The binder covers a mostly helical surface of a globin from Sandarakinorhabdus sp., where alanines and leucines lie among arginines and other polar side chains. It is a nanobody of 112 residues, numbered sequentially along the chain rather than by an antibody scheme.

Target sequence: MTHRDALEASLELAIARNGDPQPAIYARLFALHPAMEAEFWRDTSGRIRGEMLARSFEMLPDLAAPHAPDGGQEIQGWGGAFLSTEAVTHEAYGIPRRVFADFLPIVAAVIRDSCGAGFTPAMAAAWNTVLARGLAVLAGLPMR

Starting nanobody: EVQLVESGGGLVQAGGSLRLSCVASGITFSDYQMAWYRQPPGNERDWVATIPDGTTFYADSVKGRFTVSRDNAKNTLYLQMNSLEPEDTATYYCWDLWDQIWGQGTLVTVSS

Predicted complex (target, then binder):
């Protein structure tokens, strides 16, 4: 089972067992960063939050996949490029980069919790790779 | 209850080396990822290094000088810091990515 397959299986299982993870993800984000709830006051329908999560689910399989057959720690697939763009866009929108950097770990934790006993070592390994690549992508961005 | 404790910091001259440790308790170490961060005086915390599944990742500013490793039997994350520069002066933290928990930090001061 590849990291991509294990990551996708974790998302499917979490949704099957616990439904939409969006409320739990943003509840944890706002508990960790209370000031960010005020920044989301214009998102009365949850649409902006839903789009952020949907985009994250689109990129995660690519971040989990190997991109460099010669054993480099390649993080420059389209998922990495997408994450870079989203971080810069959110920073311009007023969301500090350090807050954005917590998003993927929080998503991972909510998915793990939603899977419960069904969260396998293979799923953990896939998420660990995604989180490490996310940190490396975000650390490479210039300060603005 | 999860606890992270860093140690190994101290005063060292430029060009010197230090080895930091982060001991984790209250968790199954193999089920989560920890990262090294550092906070220079008057600045925000910056990511330094992590090691998922034996694969190492580093911030560009430390590549080739720092080595991250872990010992699952001891629930310990290590950071070997070589060729230290004054810009490496910071409080070094380990962070549990899964639980969003920080250690207390260990101070590294690099004098010129």
């Amino acid at each position: 089972m590849t990291h991509r397959d294990a990551l996708e299986a974790s998302l499917e299982l979490a949704i099957a067992r616990n439904g939409d993870p969006q409320p739990a993800i943003y509840a944890r984000l706002f508990a960790l960063h209370p000031a960010m709830e005020a920044e989301f006051w214009r998102d009365t329908s949850g649409r902006i939050r839903g789009e952020m999560l949907a985009r994250s689910f689109e990129m995660l399989p690519d971040l989990a996949a190997p991109h460099a057959p010669d054993g480099g720690q390649e993080i420059q697939g389209w998922g990495g490029a997408f994450l870079s763009t989203e971080a810069v866009t959110h920073e311009a929108y007023g969301i500090p980069r350090r807050v954005f950097a917590d998003f993927l770990p929080i998503v991972a934790a909510v998915i793990r919790d939603s899977c419960g006993a069904g969260f396998t070592p293979a799923m953990a390994a896939a998420w660990n790779t995604v989180l490490a690549r996310g940190l490396a992508v975000l650390a490479g961005l210039p300060m603005r | 209850e999860v606890q992270l404790v860093e140690s190994g910091g101290g005063l060292v001259q430029a060009g010197g080396s230090l080895r930091l440790s982060c001991v984790a308790s209250g968790i199954t170490f193999s089920d989560y990822q920890m990262a090294w961060y550092r906070q220079p005086p008057g600045n925000e915390r910056d990511w330094v290094a992590t090691i998922p599944d034996g694969t190492t990742f580093y911030a560009d500013s430390v590549k080739g000088r720092f080595t991250v490793s872990r010992d699952n039997a001891k629930n310990t994350l290590y950071l070997q810091m070589n060729s230290l520069e004054p810009e490496d002066t910071a409080t070094y933290y380990c962070w549990d990515l899964w639980d969003q928990i920080w250690g207390q930090g260990t101070l590294v001061t690099v004098s010129s």

At the start, the nanobody's CDR3 puts Trp98 against the target's Ala108, Ala109, Arg112, Phe119, Trp127 and Leu131. CDR1 and CDR2 meet the helix carrying Asn128 and Ala132. In the framework, Trp47 rests on the target's Leu135, Ala136 and Ala139, and Glu44 forms a salt bridge with its Arg98.

Each mutant is made from the best design so far, called the parent sequence, and compared with it. All structures and effects come from computer predictions, and none has been confirmed by experiment.

## Position 52

Phenylalanine in place of Pro52, in CDR2, gives a predicted loss. The ring touches the target's Asn128 and Ala132, as proline does, but the whole nanobody shifts. Its Trp98 gains a backbone hydrogen bond to Arg112 while slipping off Ala109 and Leu131. The larger side chain probably cannot fit without disturbing the packing elsewhere.

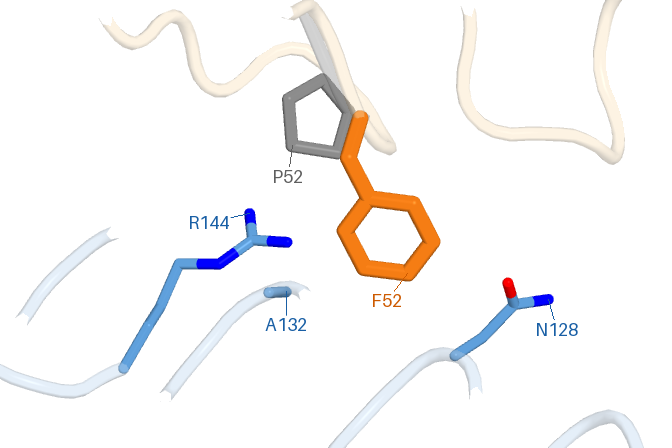
Phenylalanine in place of Pro52 near Asn128 and Ala132, with the old binder laid onto the new pose, the old side chain gray, the new one orange and target residues blue. These views use one predicted model apiece and draw its polar contacts as dashes; the text follows the consensus of the predictions, so the two can differ.

## Position 31

With leucine in place of Asp31, in CDR1, the nanobody is expected to be a stronger binder. Aspartate has no lasting contact, whereas leucine lies against the target's Pro121 and its backbone hydrogen-bonds to Asn128. The binder's Tyr32 also settles against Arg112 and Ala124, and its Gln100 bonds to Arg28. A nonpolar side chain plausibly suits the proline ring better than a charge does. This mutant becomes the parent sequence.

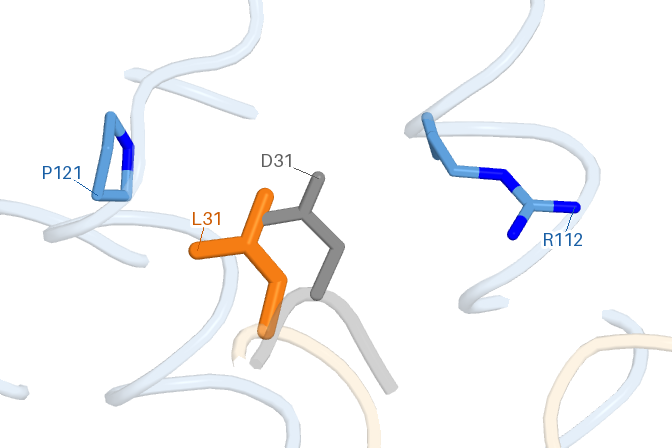
Leucine in place of Asp31, with the target's Arg112 and Pro121.

## Position 55

Isoleucine replaces Thr55 in CDR2, and the predicted effect is negative. Neither side chain stays in touch with the target, so local contacts do not explain this. Elsewhere, the binder's Gln33 and Gln100 lose hydrogen bonds to Asn128 and Arg28, perhaps through a change in loop shape.

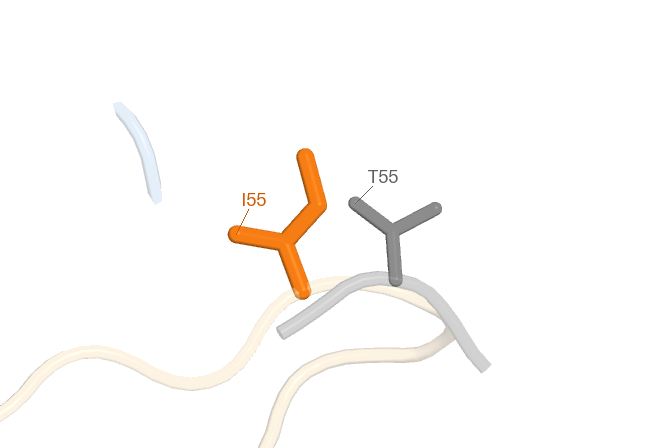
Isoleucine in place of Thr55, with no target residue close enough to draw.

## Position 31 again

Phenylalanine in place of Leu31 is expected to make a weaker binder. It keeps leucine's contacts and also reaches the target's Ala124. However, the binder's Tyr32 loses that same alanine, and Gln33 loses its hydrogen bond to the Asn128 backbone. The ring may take up room that its neighbors need.

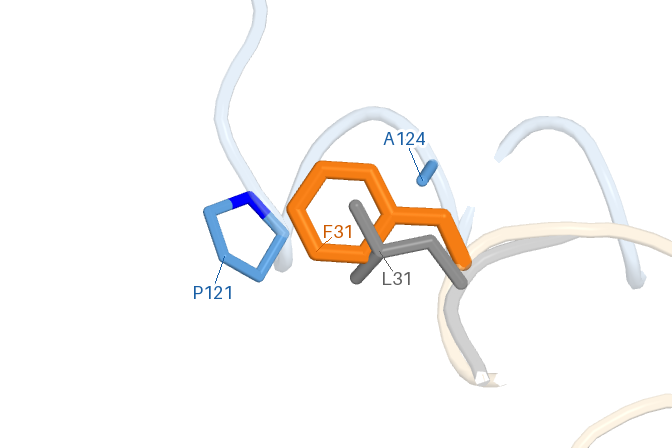
Phenylalanine in place of Leu31, beside the target's Pro121 and Ala124.

## Position 32

Histidine in place of Tyr32, in CDR1, leaves predicted binding about the same. Tyrosine leans on the target's Arg112 and Ala124, while the smaller histidine only grazes Arg112 and Asn128. The binder's Gln33 gains contact with Leu131 as Gln100 loses Arg28 and Ile106, and these changes may cancel. The parent sequence keeps tyrosine.

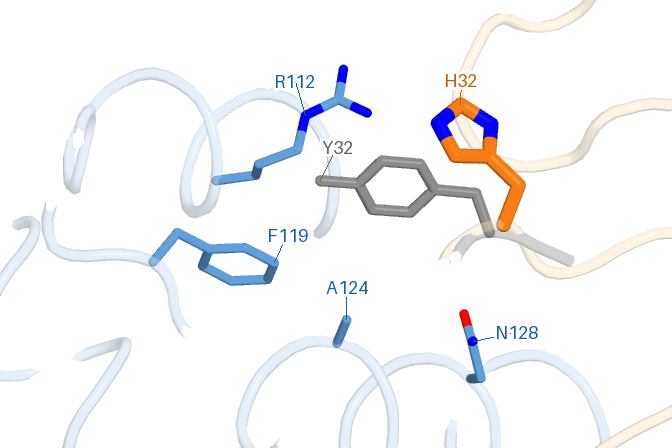
Histidine in place of Tyr32, among the target's Arg112, Phe119, Ala124 and Asn128.

## Positions 32 and 100

Asparagine in place of Tyr32, together with leucine in place of Gln100 in CDR3, brings a predicted loss. Asparagine makes no lasting contact. Leucine retains the target's Ile106, but leaves its Leu32 and has no polar group to bond with Arg28. The binder's Leu31 also comes off Pro121. Either mutation could be responsible.

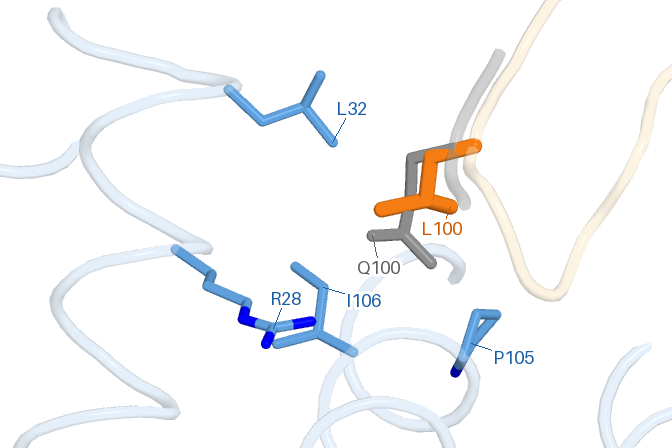
Leucine in place of Gln100, with the target's Arg28, Leu32, Pro105 and Ile106.

## Positions 32 and 57

Histidine in place of Tyr32, now paired with tyrosine in place of Phe57 in CDR2, yields a predicted gain. Tyr57 preserves the ring's packing on the target's Ala132, Arg133 and Ala136, reaches Ile75, and hydrogen-bonds to Arg133. His32 again makes only glancing contact. Since histidine alone is neutral, the gain likely comes from tyrosine, whose hydroxyl adds a polar group without sacrificing the ring. Both mutations enter the parent sequence.

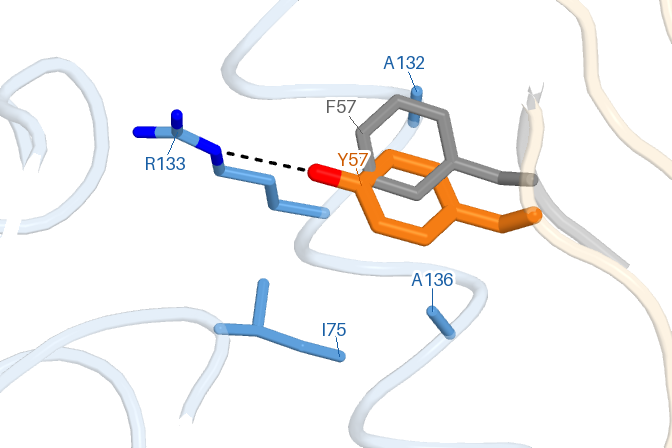
Tyrosine in place of Phe57, with the target's Ile75, Ala132, Arg133 and Ala136.

## Position 99

Threonine in place of Asp99, in CDR3, causes a large predicted loss. Aspartate forms a salt bridge with the target's Arg112, which uncharged threonine cannot do. The mutant has no reliable modelled placement on the target, suggesting that this parent sequence depends on the charge pair.

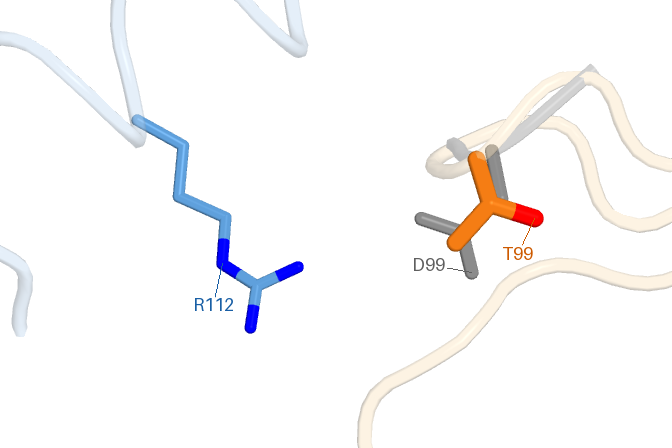
Threonine in place of Asp99, with the target's Arg112.

## Position 53

With arginine in place of Asp53, in CDR2, the nanobody is expected to be a much weaker binder. Aspartate only brushes the target's Ala125, and the mutant cannot be positioned with confidence. Extra length or reversed charge could be at fault, but so faint a contact explains little.

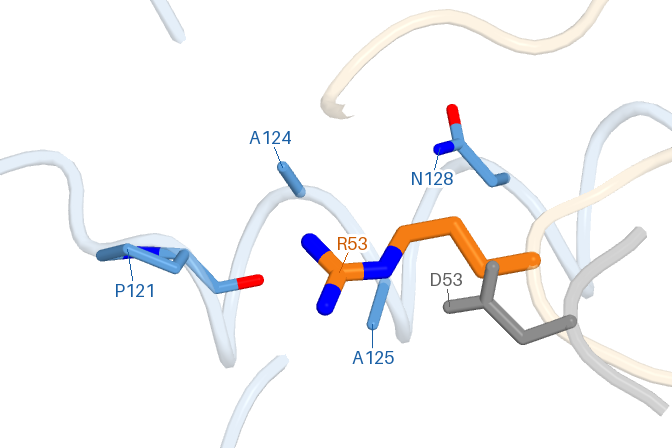
Arginine in place of Asp53, laid onto the earlier design's pose near the target's Pro121, Ala124, Ala125 and Asn128.

## Positions 52, 57 and 97

This mutant has alanine in place of Pro52, phenylalanine in place of Tyr57 and isoleucine in place of Leu97, and the predicted effect is strongly negative. No dependable pose emerges. Phenylalanine lacks the hydroxyl for bonding to the target's Arg133. Isoleucine branches closer to the backbone and may fit poorly where CDR3's leucine meets Pro105, Leu131 and Leu135. Pro52 has no stable contact here but may stiffen its loop. The three effects cannot be separated.

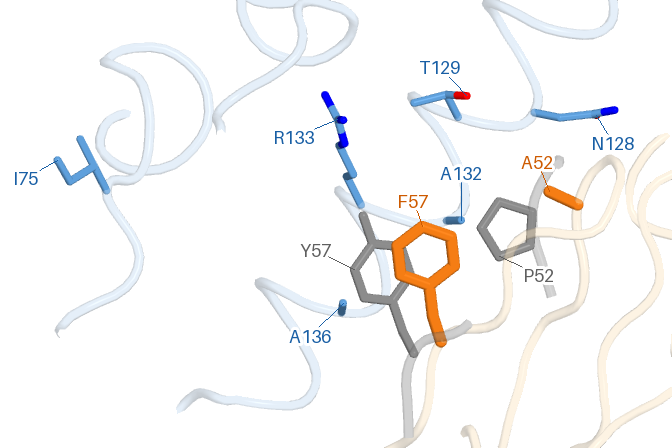
Phenylalanine in place of Tyr57 and alanine in place of Pro52, near the target's Ile75, Asn128, Ala132 and Arg133.

## Position 33

Leucine in place of Gln33, in CDR1, produces a predicted gain. Glutamine hydrogen-bonds with the target's Asn128 and lies against it and Leu131. Leucine gives up the bonds, keeps the packing and extends it to Ala132. The binder's Thr50 and Pro52 also gain contacts, although Tyr57 and Trp98 lose some. Covering this largely nonpolar patch seems to be worth more than the hydrogen bonds. Leu33 is carried forward.

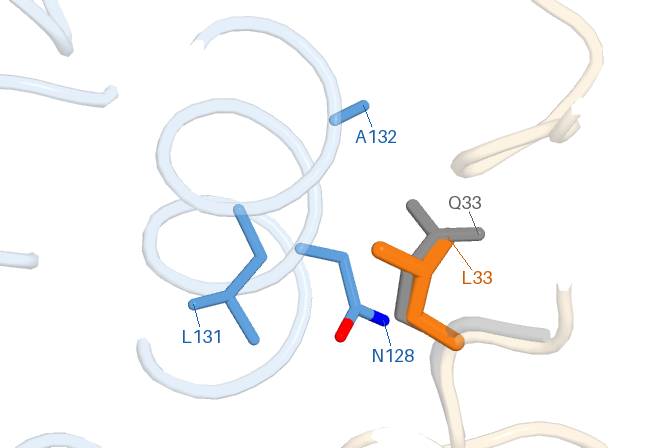
Leucine in place of Gln33, with the target's Asn128, Leu131 and Ala132.

## Position 99 again

Threonine in place of Asp99, on the new parent sequence, gives a predicted loss. Aspartate now only skims the target's Arg112, and threonine makes no lasting contact. The binder's Thr50 and Gln100 also leave the target's Leu135 and Leu32, respectively. The penalty is milder than before, plausibly because there is no longer a salt bridge to break.

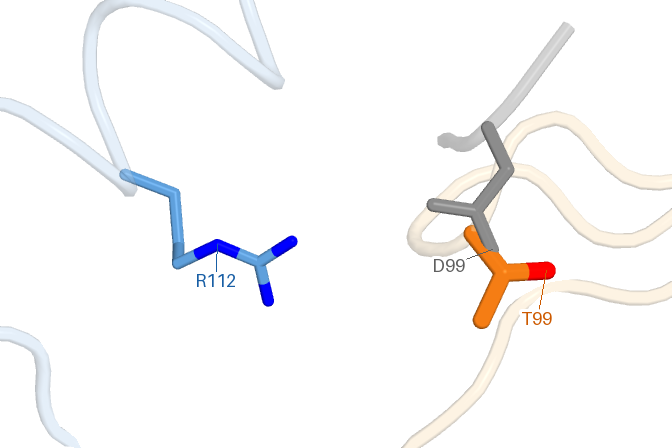
Threonine in place of Asp99, with the target's Arg112.

## Position 100

Methionine in place of Gln100 has essentially no predicted effect. Both touch the target's Leu32. Methionine adds Asp102, and the binder's Trp98 regains Leu131, so extra contacts need not mean tighter predicted binding. Glutamine stays.

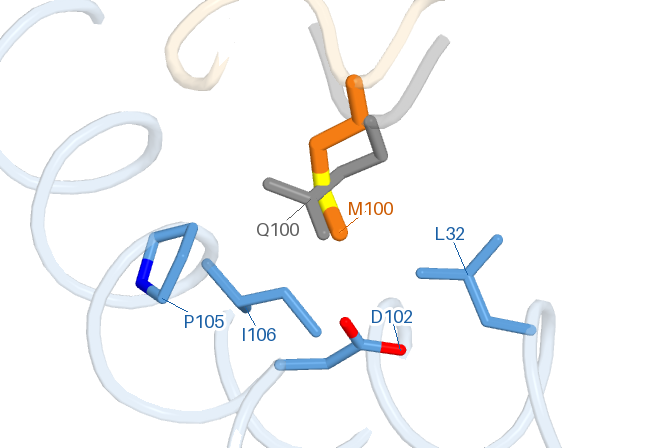
Methionine in place of Gln100, among the target's Leu32, Asp102, Pro105 and Ile106.

## Positions 34, 56 and 99

A mutant with isoleucine in place of Met34 in CDR1, glycine in place of Thr56 in CDR2 and threonine in place of Asp99 is expected to be a stronger binder. None of the new residues holds a contact, and the faint ones from Thr56 to the target's Gln73 and from Asp99 to Arg112 vanish. Instead, the binder's His32 hydrogen-bonds to Arg112, Pro52 reaches Thr129 and Trp98 returns to Leu131.

Thr99 alone is unfavorable, so the gain presumably needs one or both of the other mutations, perhaps to reposition the loops. All three join the parent sequence.

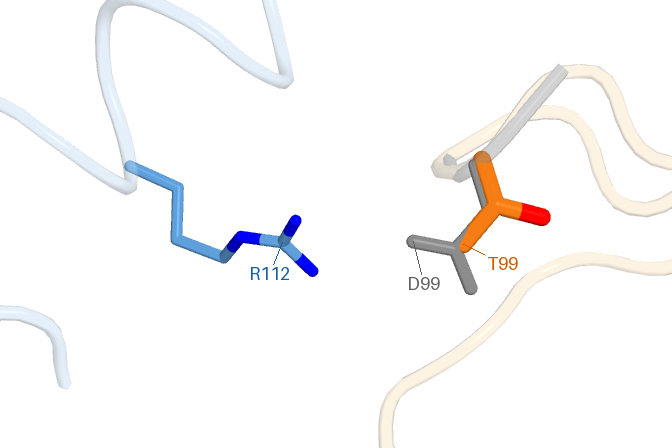
Threonine in place of Asp99 in the triple mutant, with the target's Arg112.

## Position 35

Tyrosine in place of Ala35, at the end of CDR1, leads to a large predicted loss. It presses on the target's Leu135, which alanine hardly reaches. Meanwhile, the binder's Leu31 leaves Ala124, His32 loses its bond to Arg112, and Leu33 leaves Leu131. The bulky ring probably pries the loop away, so alanine is retained.

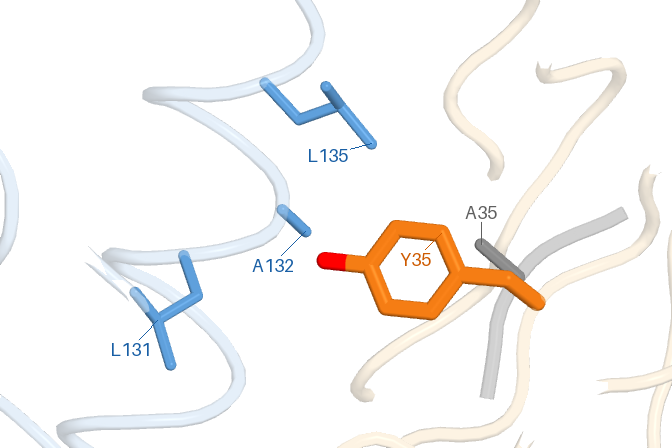
Tyrosine in place of Ala35, with the target's Leu131, Ala132 and Leu135.

## What this target wants

The best design carries Leu31, His32, Leu33, Ile34, Gly56, Tyr57 and Thr99. It is expected to be a much stronger binder than the starting nanobody, and its interface is modelled with confidence.

Final nanobody: EVQLVESGGGLVQAGGSLRLSCVASGITFSLHLIAWYRQPPGNERDWVATIPDGTGYYADSVKGRFTVSRDNAKNTLYLQMNSLEPEDTATYYCWDLWTQIWGQGTLVTVSS

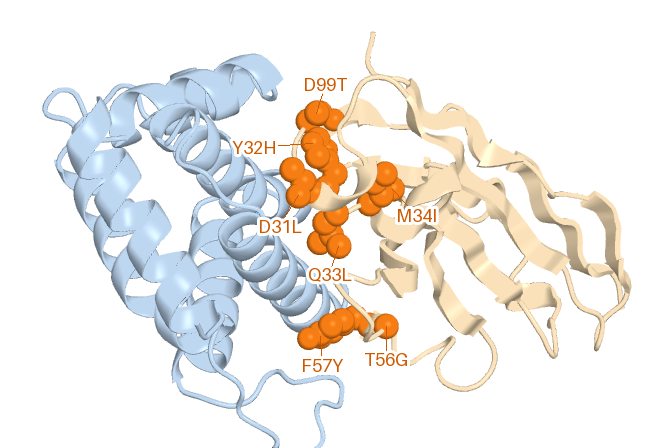
The final complex, with the target pale blue, the binder pale orange and side chains that differ from the start as orange spheres.

The predictions favor a nonpolar center. The binder's Trp98 lies against the target's Ala108, Ala109, Phe119, Trp127 and Leu131 and hydrogen-bonds to Asn128, while Leu97, Trp95 and Trp47 cover the surface around Pro105 and Leu135. Neither Trp98 nor the other tryptophans are mutated, so their importance is inferred from contacts. Leucine suits position 31, against the target's Pro121, and position 33, against Leu131 and Ala132.

The target's arginines take polar partners in the models: the binder's Glu44 for Arg98, His32 for Arg112 and Tyr57 for Arg133. Asp99 appears most valuable while it forms a salt bridge, and its replacement is favorable only alongside other mutations.

The predictions disfavor arginine at binder position 53, isoleucine at 55 and large aromatic rings at 31, 35 and 52. They favor side chains sized to meet these helices while leaving neighboring contacts in place.